The starting design was a nanobody modelled against an SCP2 domain-containing protein from Paenibacillus, where it sat on a mostly helical patch. All structures and outcomes described here came from computation, and none was measured in an experiment.

Target sequence: MGIRDEVEQIVQKINGKPERIRSLQAVYQFNLGNGEFLQVKFHGGQAELFDGTPHKADCRIILSEETFRKLLNNQLNAIAAYMSGALKVEGKLSLAFKLADVLKACF

Starting nanobody: EVQLVESGGGVVQPGGSLRLSCAASGFISDVDGMYWYRQAAGIERELIATILSWGTINYVDSVKGRFTISRDNSENTMYLQMNSLRAEDTGLYYCAREVDEERRPLYWGQGTLVTVSS

Here is the predicted structure of the unmutated complex.
């Protein structure tokens, strides 16, 4: 299963529990390190996946596909990943930790 | 302009407790997250605790269960309750917060020294 399909499945899980994202208004961009980008936009109590960089990102997260799978599956301590450099953040750091919290609530 | 002032550091015995404070002063814009970092001699600053405007709290594993971050929004003050202190907790403790600007680095206080020694 490709990483885009895995993200789509998680986005559907997030949308099934909208209370955690009801007030979240942000565009996340994931840079996977091989020229591949994905965005997840949170707006109006919903999350939506986009390919590439069609929107201006509020939080840009740089990580490998392997690290991203761990994040998506609640197998990554976000503070530890950030401190080690396995997960790099540009833009609002608080949004990165909020995303980890949102993903944690799906499990 | 936002200014951050840490206080509450000092010298304590192993097993002791300290409560650190971080007070924000000056003009304040919307800020989503506040953070505690620490820095031991010769080591890079380590993020140890986060508190977000939504109430989300995170700790690094080495302090989890011993340290408690909290926030008094009515006084623009963040706290770090440190219990069961160990020698390895010795260092400068900094508070930090986001400024509401894209690409703005964290805004830092000047630090408060915690020394845990017998």
């Amino acid at each position: 299963m490709g990483i885009r399909d895995e993200v789509e499945q998680i986005v559907q899980k997030i949308n099934g529990k909208p209370e955690r994202i009801r007030s979240l208004q942000a565009v996340y961009q994931f840079n996977l390190g091989n020229g591949e980008f994905l965005q997840v936009k949170f707006h109006g109590g919903q999350a939506e996946l986009f390919d590439g960089t069609p929107h201006k990102a509020d939080c840009r997260i740089i990580l490998s596909e392997e690290t991203f799978r761990k994040l998506l599956n609640n197998q990554l301590n976000a503070i530890a990943a950030y401190m080690s450099g396995a997960l790099k953040v540009e833009g609002k750091l608080s949004l990165a930790f909020k995303l980890a919290d949102v993903l944690k609530a799906c499990f | 302009e936002v200014q951050l002032v840490e206080s509450g550091g000092g010298v304590v015995q192993p097993g002791g407790s300290l409560r650190l404070s971080c007070a924000a002063s000056g003009f304040i814009s919307d800020v989503d997250g506040m953070y505690w970092y620490r820095q031991a001699a010769g080591i890079e600053r380590e993020l140890i605790a986060t508190i977000l405007s939504w109430g989300t709290i995170n700790y690094v594993d080495s302090v989890k269960g011993r340290f408690t971050i909290s926030r008094d929004n009515s006084e623009n003050t963040m706290y770090l309750q440190m219990n069961s202190l160990r020698a390895e907790d010795t260092g400068l403790y900094y508070c930090a917060r986001e400024v509401d600007e894209e690409r703005r680095p964290l805004y830092w206080g000047q630090g408060t020294l915690v020394t845990v020694s017998s």

Residues are numbered sequentially along each chain, not by an antibody scheme. The binder's framework residue L47 lay against a hydrophobic surface formed by target I79, Y82, M83 and F97, while CDR2 covered target S94, F97, K98 and D101. Binder Y35 in CDR1 and E98 in CDR3 met the target around L93 and S94, and binder D32 and D100 formed salt bridges with the neighboring target loop residue K92. Each round tested an edit against the reference, meaning the best design up to that point.

Round 1 made L52M in CDR2, and the variant's predicted engagement with the target intensified. Leucine had packed against target S94, F97 and K98, whereas methionine kept only S94 and F97. Elsewhere, binder W54 gained a hydrogen bond to target D101, and binder Y35 lost contact with F97. The flexible, unbranched methionine may have let its neighbors settle more favorably. The edit was carried forward.

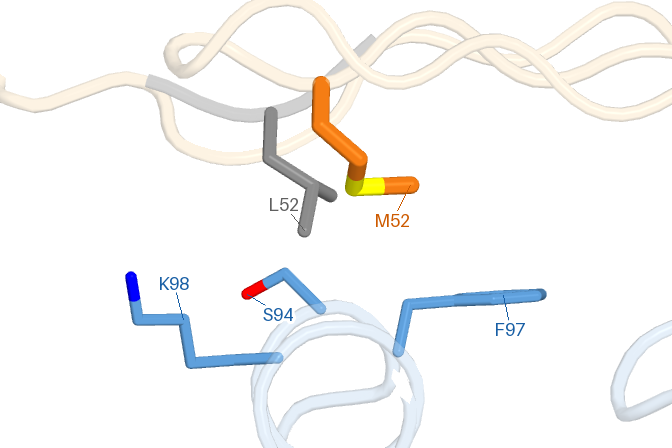
L52M beside target S94, F97 and K98, with the old side chain in gray, the new one in orange and target residues in blue. Dashes in these pictures mark polar contacts in a single prediction; the description keeps to bonds found in a majority of the models.

With E101D in round 2, the binder was expected to bind more tightly. The edit shortened an acidic CDR3 side chain while preserving its charge. Neither version made a lasting contact with the target, so the contacts did not explain the gain. E101D joined L52M in the reference.

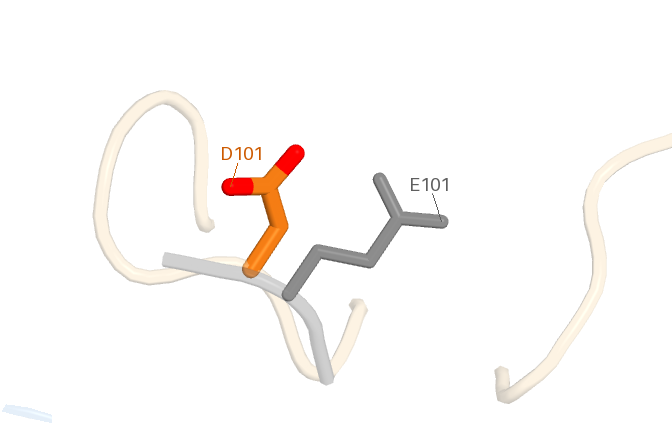
E101D on the binder, with no target residue close enough to draw.

In round 3, the predicted effect of D100Q on binding was neutral. This CDR3 position gave up its salt bridge with target K92, which glutamine only grazed, while the backbone of binder V99 gained a hydrogen bond to that lysine. One interaction may have offset the other. The reference was unchanged.

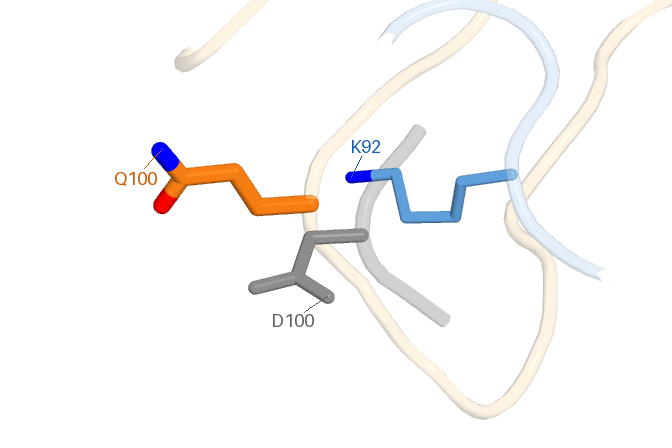
D100Q beside target K92.

Round 4 tried T56V in CDR2, and modelled engagement faded. Threonine had both packed against target D101 and hydrogen-bonded to it. Valine, similar in size but lacking a hydroxyl, kept only the packing. Replacing a carboxylate's polar partner with a methyl group probably accounted for the loss, and threonine stayed.

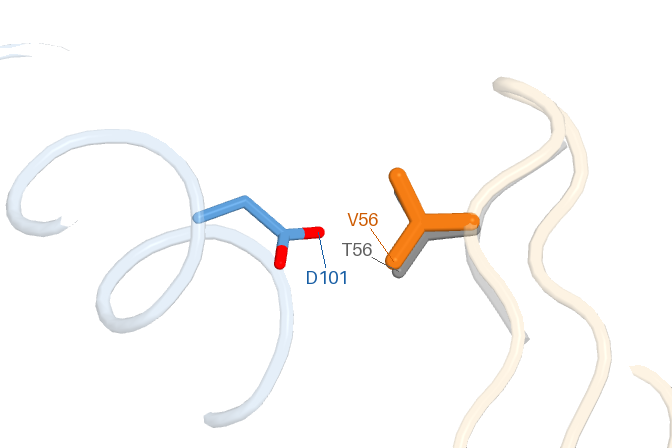
T56V beside target D101.

With D32S in round 5, the binder was expected to bind about as tightly as the reference. The CDR1 aspartate's salt bridge with target K92 gave way to faint contact with K92 and S94. That bridge apparently contributed little, as is common for charge pairs that compete with water. The edit was not kept.

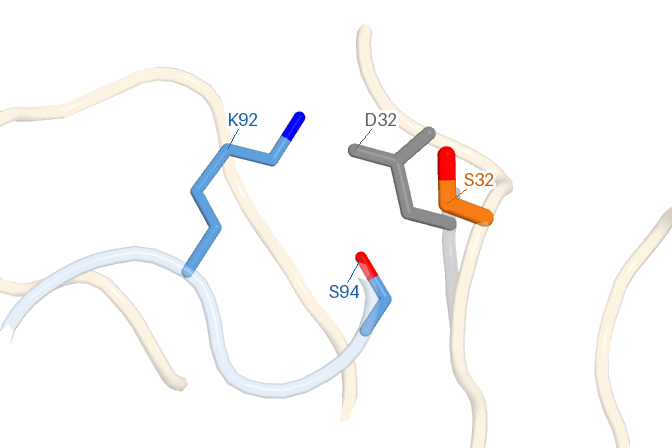
D32S beside target K92 and S94.

In round 6, the computed effect of E98I on binding was strongly detrimental. The CDR3 glutamate had rested against target K92, L93 and S94, hydrogen-bonding to the backbone of L93 and S94 and to the S94 side chain. Isoleucine's side chain can form none of those bonds, a likely cause of the decline, although the variant yielded no reliable pose to inspect. Glutamate was retained.

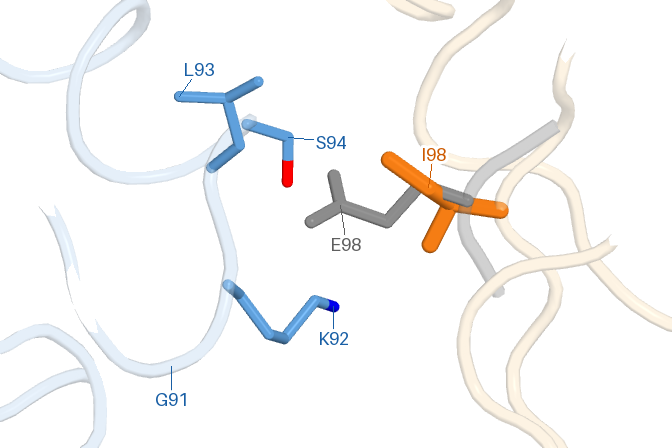
E98I laid onto the earlier design's pose, with target G91, K92, L93 and S94.

Round 7 introduced D32L, and predicted engagement remained steady. Leucine lost the salt bridge and only brushed target K92 and S94. Binder N58 picked up contact with target I79 as binder L47 lost it, and binder E98 lost its packing against K92 and its bond to the L93 backbone. These shifts carried no clear net cost, again suggesting that position 32 did not need a charge. The reference stood.

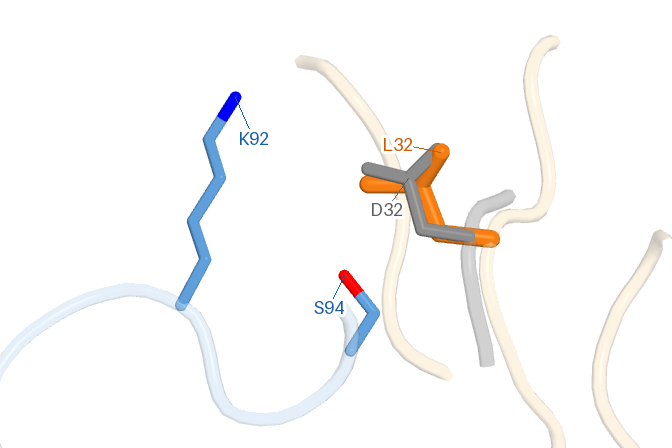
D32L beside target K92 and S94.

With E98D in round 8, the binder was expected to hold on about as tightly as before. The shorter aspartate no longer packed against target L93, but it preserved the hydrogen bonds to the L93 and S94 backbone and the S94 side chain. Binder Y35 also regained contact with target F97. Set beside E98I, this suggested that the carboxylate mattered more than side-chain length. The reference kept glutamate.

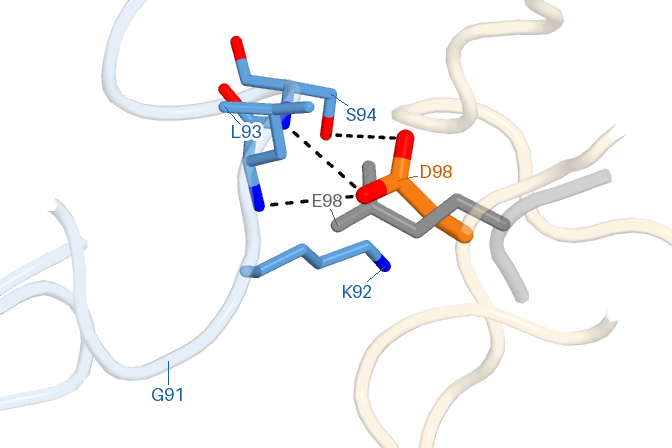
E98D beside target G91, K92, L93 and S94.

In round 9, the modelled effect of R103E on binding was neutral. This CDR3 arginine had been near the like-charged target R60 in the starting design, but it had no persistent target contact in the reference, and neither did glutamate. The charge reversal seemingly had little to act on and was not adopted.

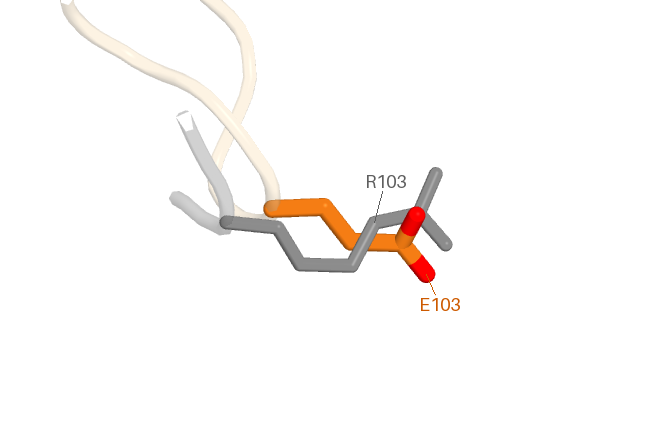
R103E, with no target residue close enough to draw.

Round 10 made Y35Q in CDR1, and predicted engagement faded sharply. Tyrosine had leaned on target L93 and hydrogen-bonded to the backbone of S94. The variant could not be placed on the target with confidence. Glutamine can form hydrogen bonds, but it probably could not replace the reach and broad nonpolar face of the ring. Tyrosine stayed.

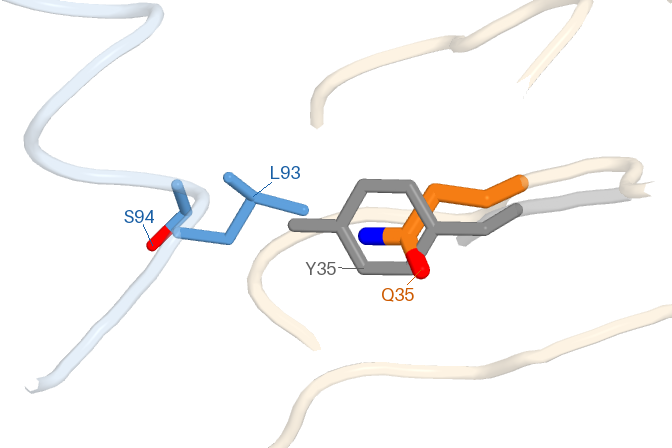
Y35Q beside target L93 and S94.

With W54Y in round 11, the binder was expected to bind far less tightly. The CDR2 tryptophan had spanned target S94, F97 and K98 and donated a hydrogen bond to target D101. Tyrosine engaged only K98, through packing and a bond to its backbone. An aromatic ring alone thus seemed insufficient where the larger indole had reached across the helix surface. The edit was dropped.

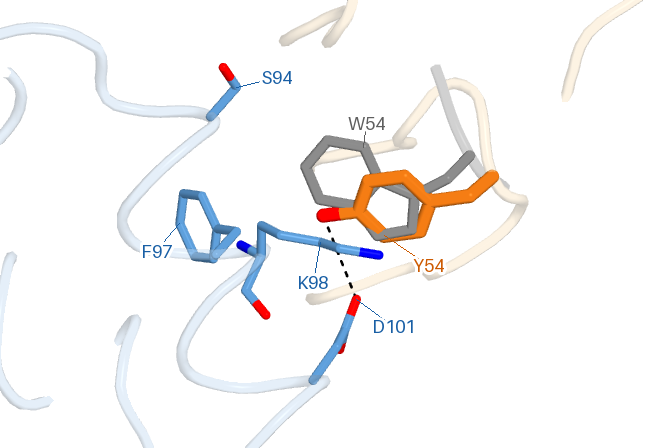
W54Y beside target S94, F97, K98 and D101.

In round 12, the predicted effect of W54E on binding was strongly detrimental. Glutamate exchanged tryptophan's packing and hydrogen bond for a salt bridge with target K98. Binder M52 and N58 also came away from target F97, and binder E102 lost its salt bridge with target K56. New contacts from binder Y35 to F97 and from binder D61 to target N77 did not make up the difference. Charge pairing appeared to be a poor substitute for covering this surface, and tryptophan remained.

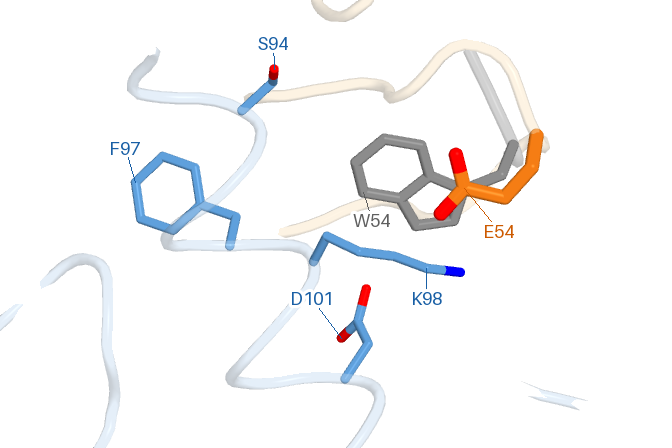
W54E beside target S94, F97, K98 and D101.

Round 13 tried E98Y, and computed engagement fell steeply. No dependable pose emerged to compare with glutamate's hydrogen bonds at target L93 and S94. A bulky ring with a single hydroxyl was presumably a poor fit for a site that had accepted both compact acids. The reference was unchanged.

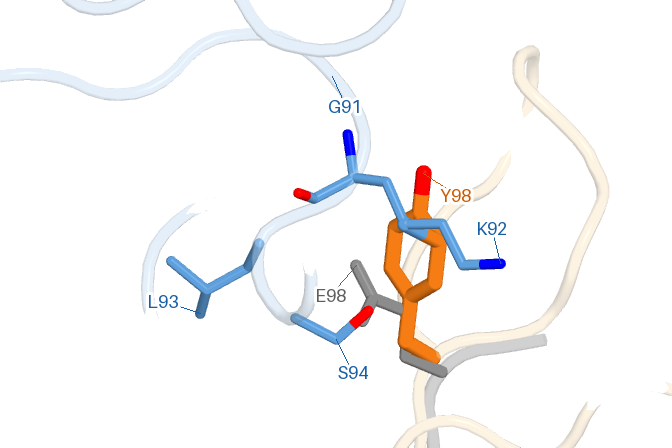
E98Y beside target G91, K92, L93 and S94.

With D32I in round 14, the binder was expected to bind less tightly. Isoleucine packed against target S94 instead of pairing with K92. Binder M52 and N58 lost contact with target F97, and binder E98 with K92. Since serine and leucine had shed the same salt bridge without penalty, the likelier cause was isoleucine's branching next to the backbone, which may have nudged the interface out of place. Aspartate stayed.

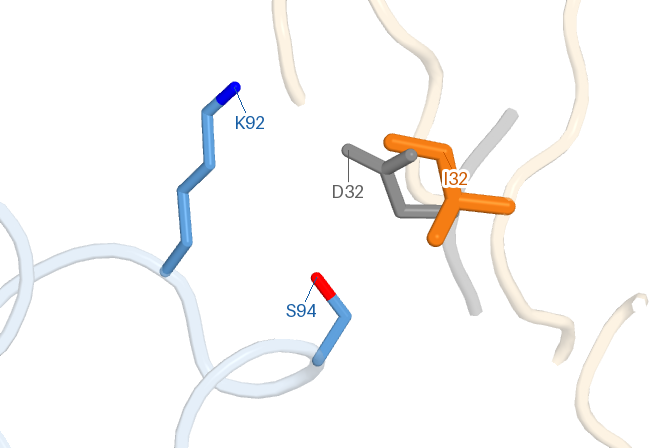
D32I beside target K92 and S94.

In round 15, the predicted effect of L106W on binding was favorable. Leucine at this CDR3 position had made no consistent target contact, whereas tryptophan reached target L93. The added hydrophobic packing plausibly outweighed the accompanying loss of the salt bridge between binder E102 and target K56. L106W entered the reference alongside L52M and E101D.

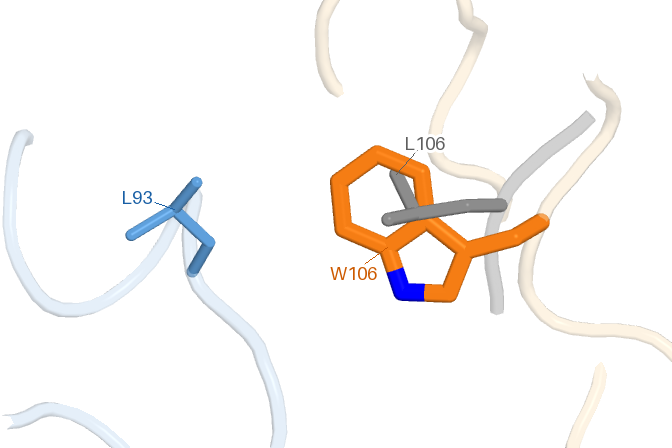
L106W beside target L93.

Round 16 applied D100Q to this updated reference, and modelled engagement held steady. Aspartate was by now only skimming target K92, and glutamine did the same, so there was seemingly little to lose. The backbone of binder V99 again gained a hydrogen bond to K92, without clear benefit. The edit was left out.

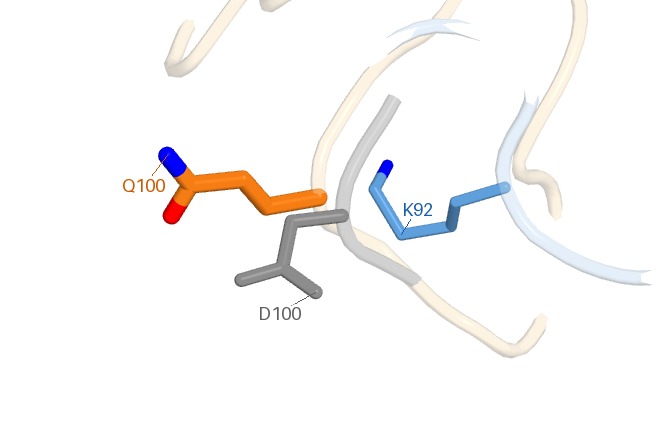
D100Q beside target K92.

With D32L in round 17, the binder was expected to bind about as tightly as the reference. The salt bridge once more gave way to glancing contact with target K92 and S94, and this time binder D61 gained a hydrogen bond to target N77. The bridge still looked dispensable, and the reference stood.

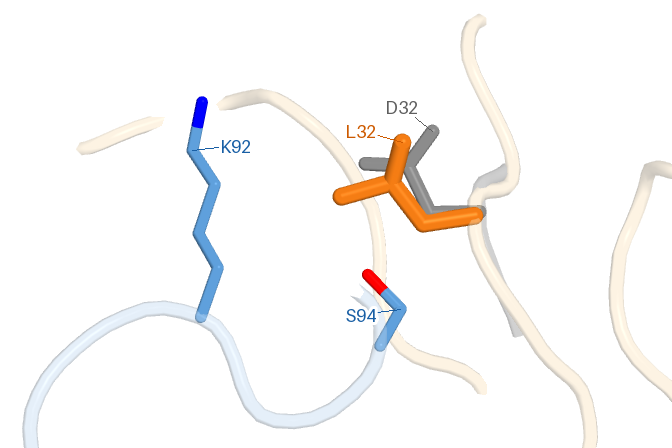
D32L beside target K92 and S94.

In round 18, the computed effect of Y35S on binding was strongly detrimental. In this reference, tyrosine packed against target L93 without its earlier bond to S94, and the serine variant had no trustworthy pose. Together with Y35Q, this pointed to the ring's bulk as the important feature, either for covering L93 or for supporting nearby binder residues. The edit was discarded.

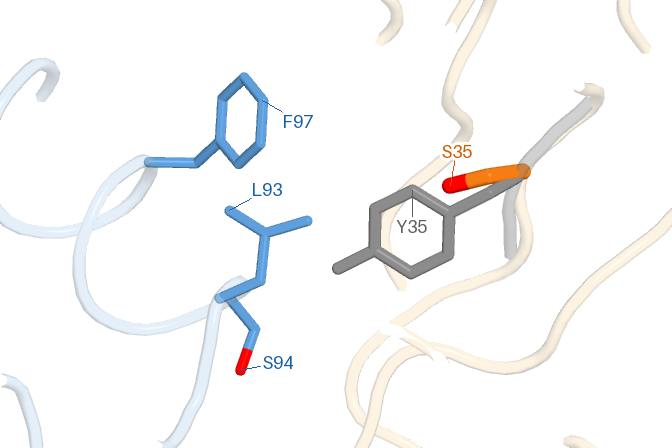
Y35S laid onto the earlier design's pose, with target L93, S94 and F97.

The best design overall was the round 15 variant, carrying L52M, E101D and L106W. It was predicted to bind far better than the start, with moderate confidence in its modelled interface.

Final nanobody: EVQLVESGGGVVQPGGSLRLSCAASGFISDVDGMYWYRQAAGIERELIATIMSWGTINYVDSVKGRFTISRDNSENTMYLQMNSLRAEDTGLYYCAREVDDERRPWYWGQGTLVTVSS

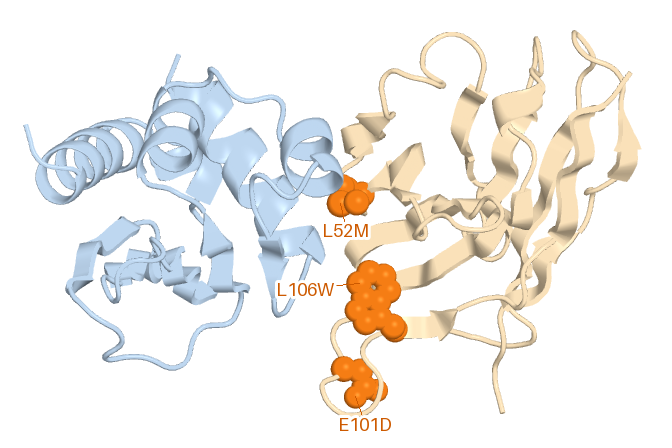
The final complex, with the target in pale blue, the binder in pale orange and side chains that differ from the start as orange spheres.

The predictions favored a binder that combined broad hydrophobic packing with well-placed hydrogen bonds. They called for tyrosine at 35 against target L93, tryptophan at 54 across target S94, F97 and K98, a hydroxyl at 56 for target D101, and glutamate or aspartate at 98 for the target backbone at L93 and S94. Methionine at 52 and tryptophan at 106 were preferred to leucine, and aspartate at binder 101 helped for no visible reason. Binder L47, T50 and N58 also covered target F97 but were never varied. The charges at binder 32, 100 and 103 appeared to matter little. The edits to avoid, by these predictions, were smaller side chains at 35 or 54, hydrophobic or aromatic ones at 98, valine at 56 and isoleucine at 32.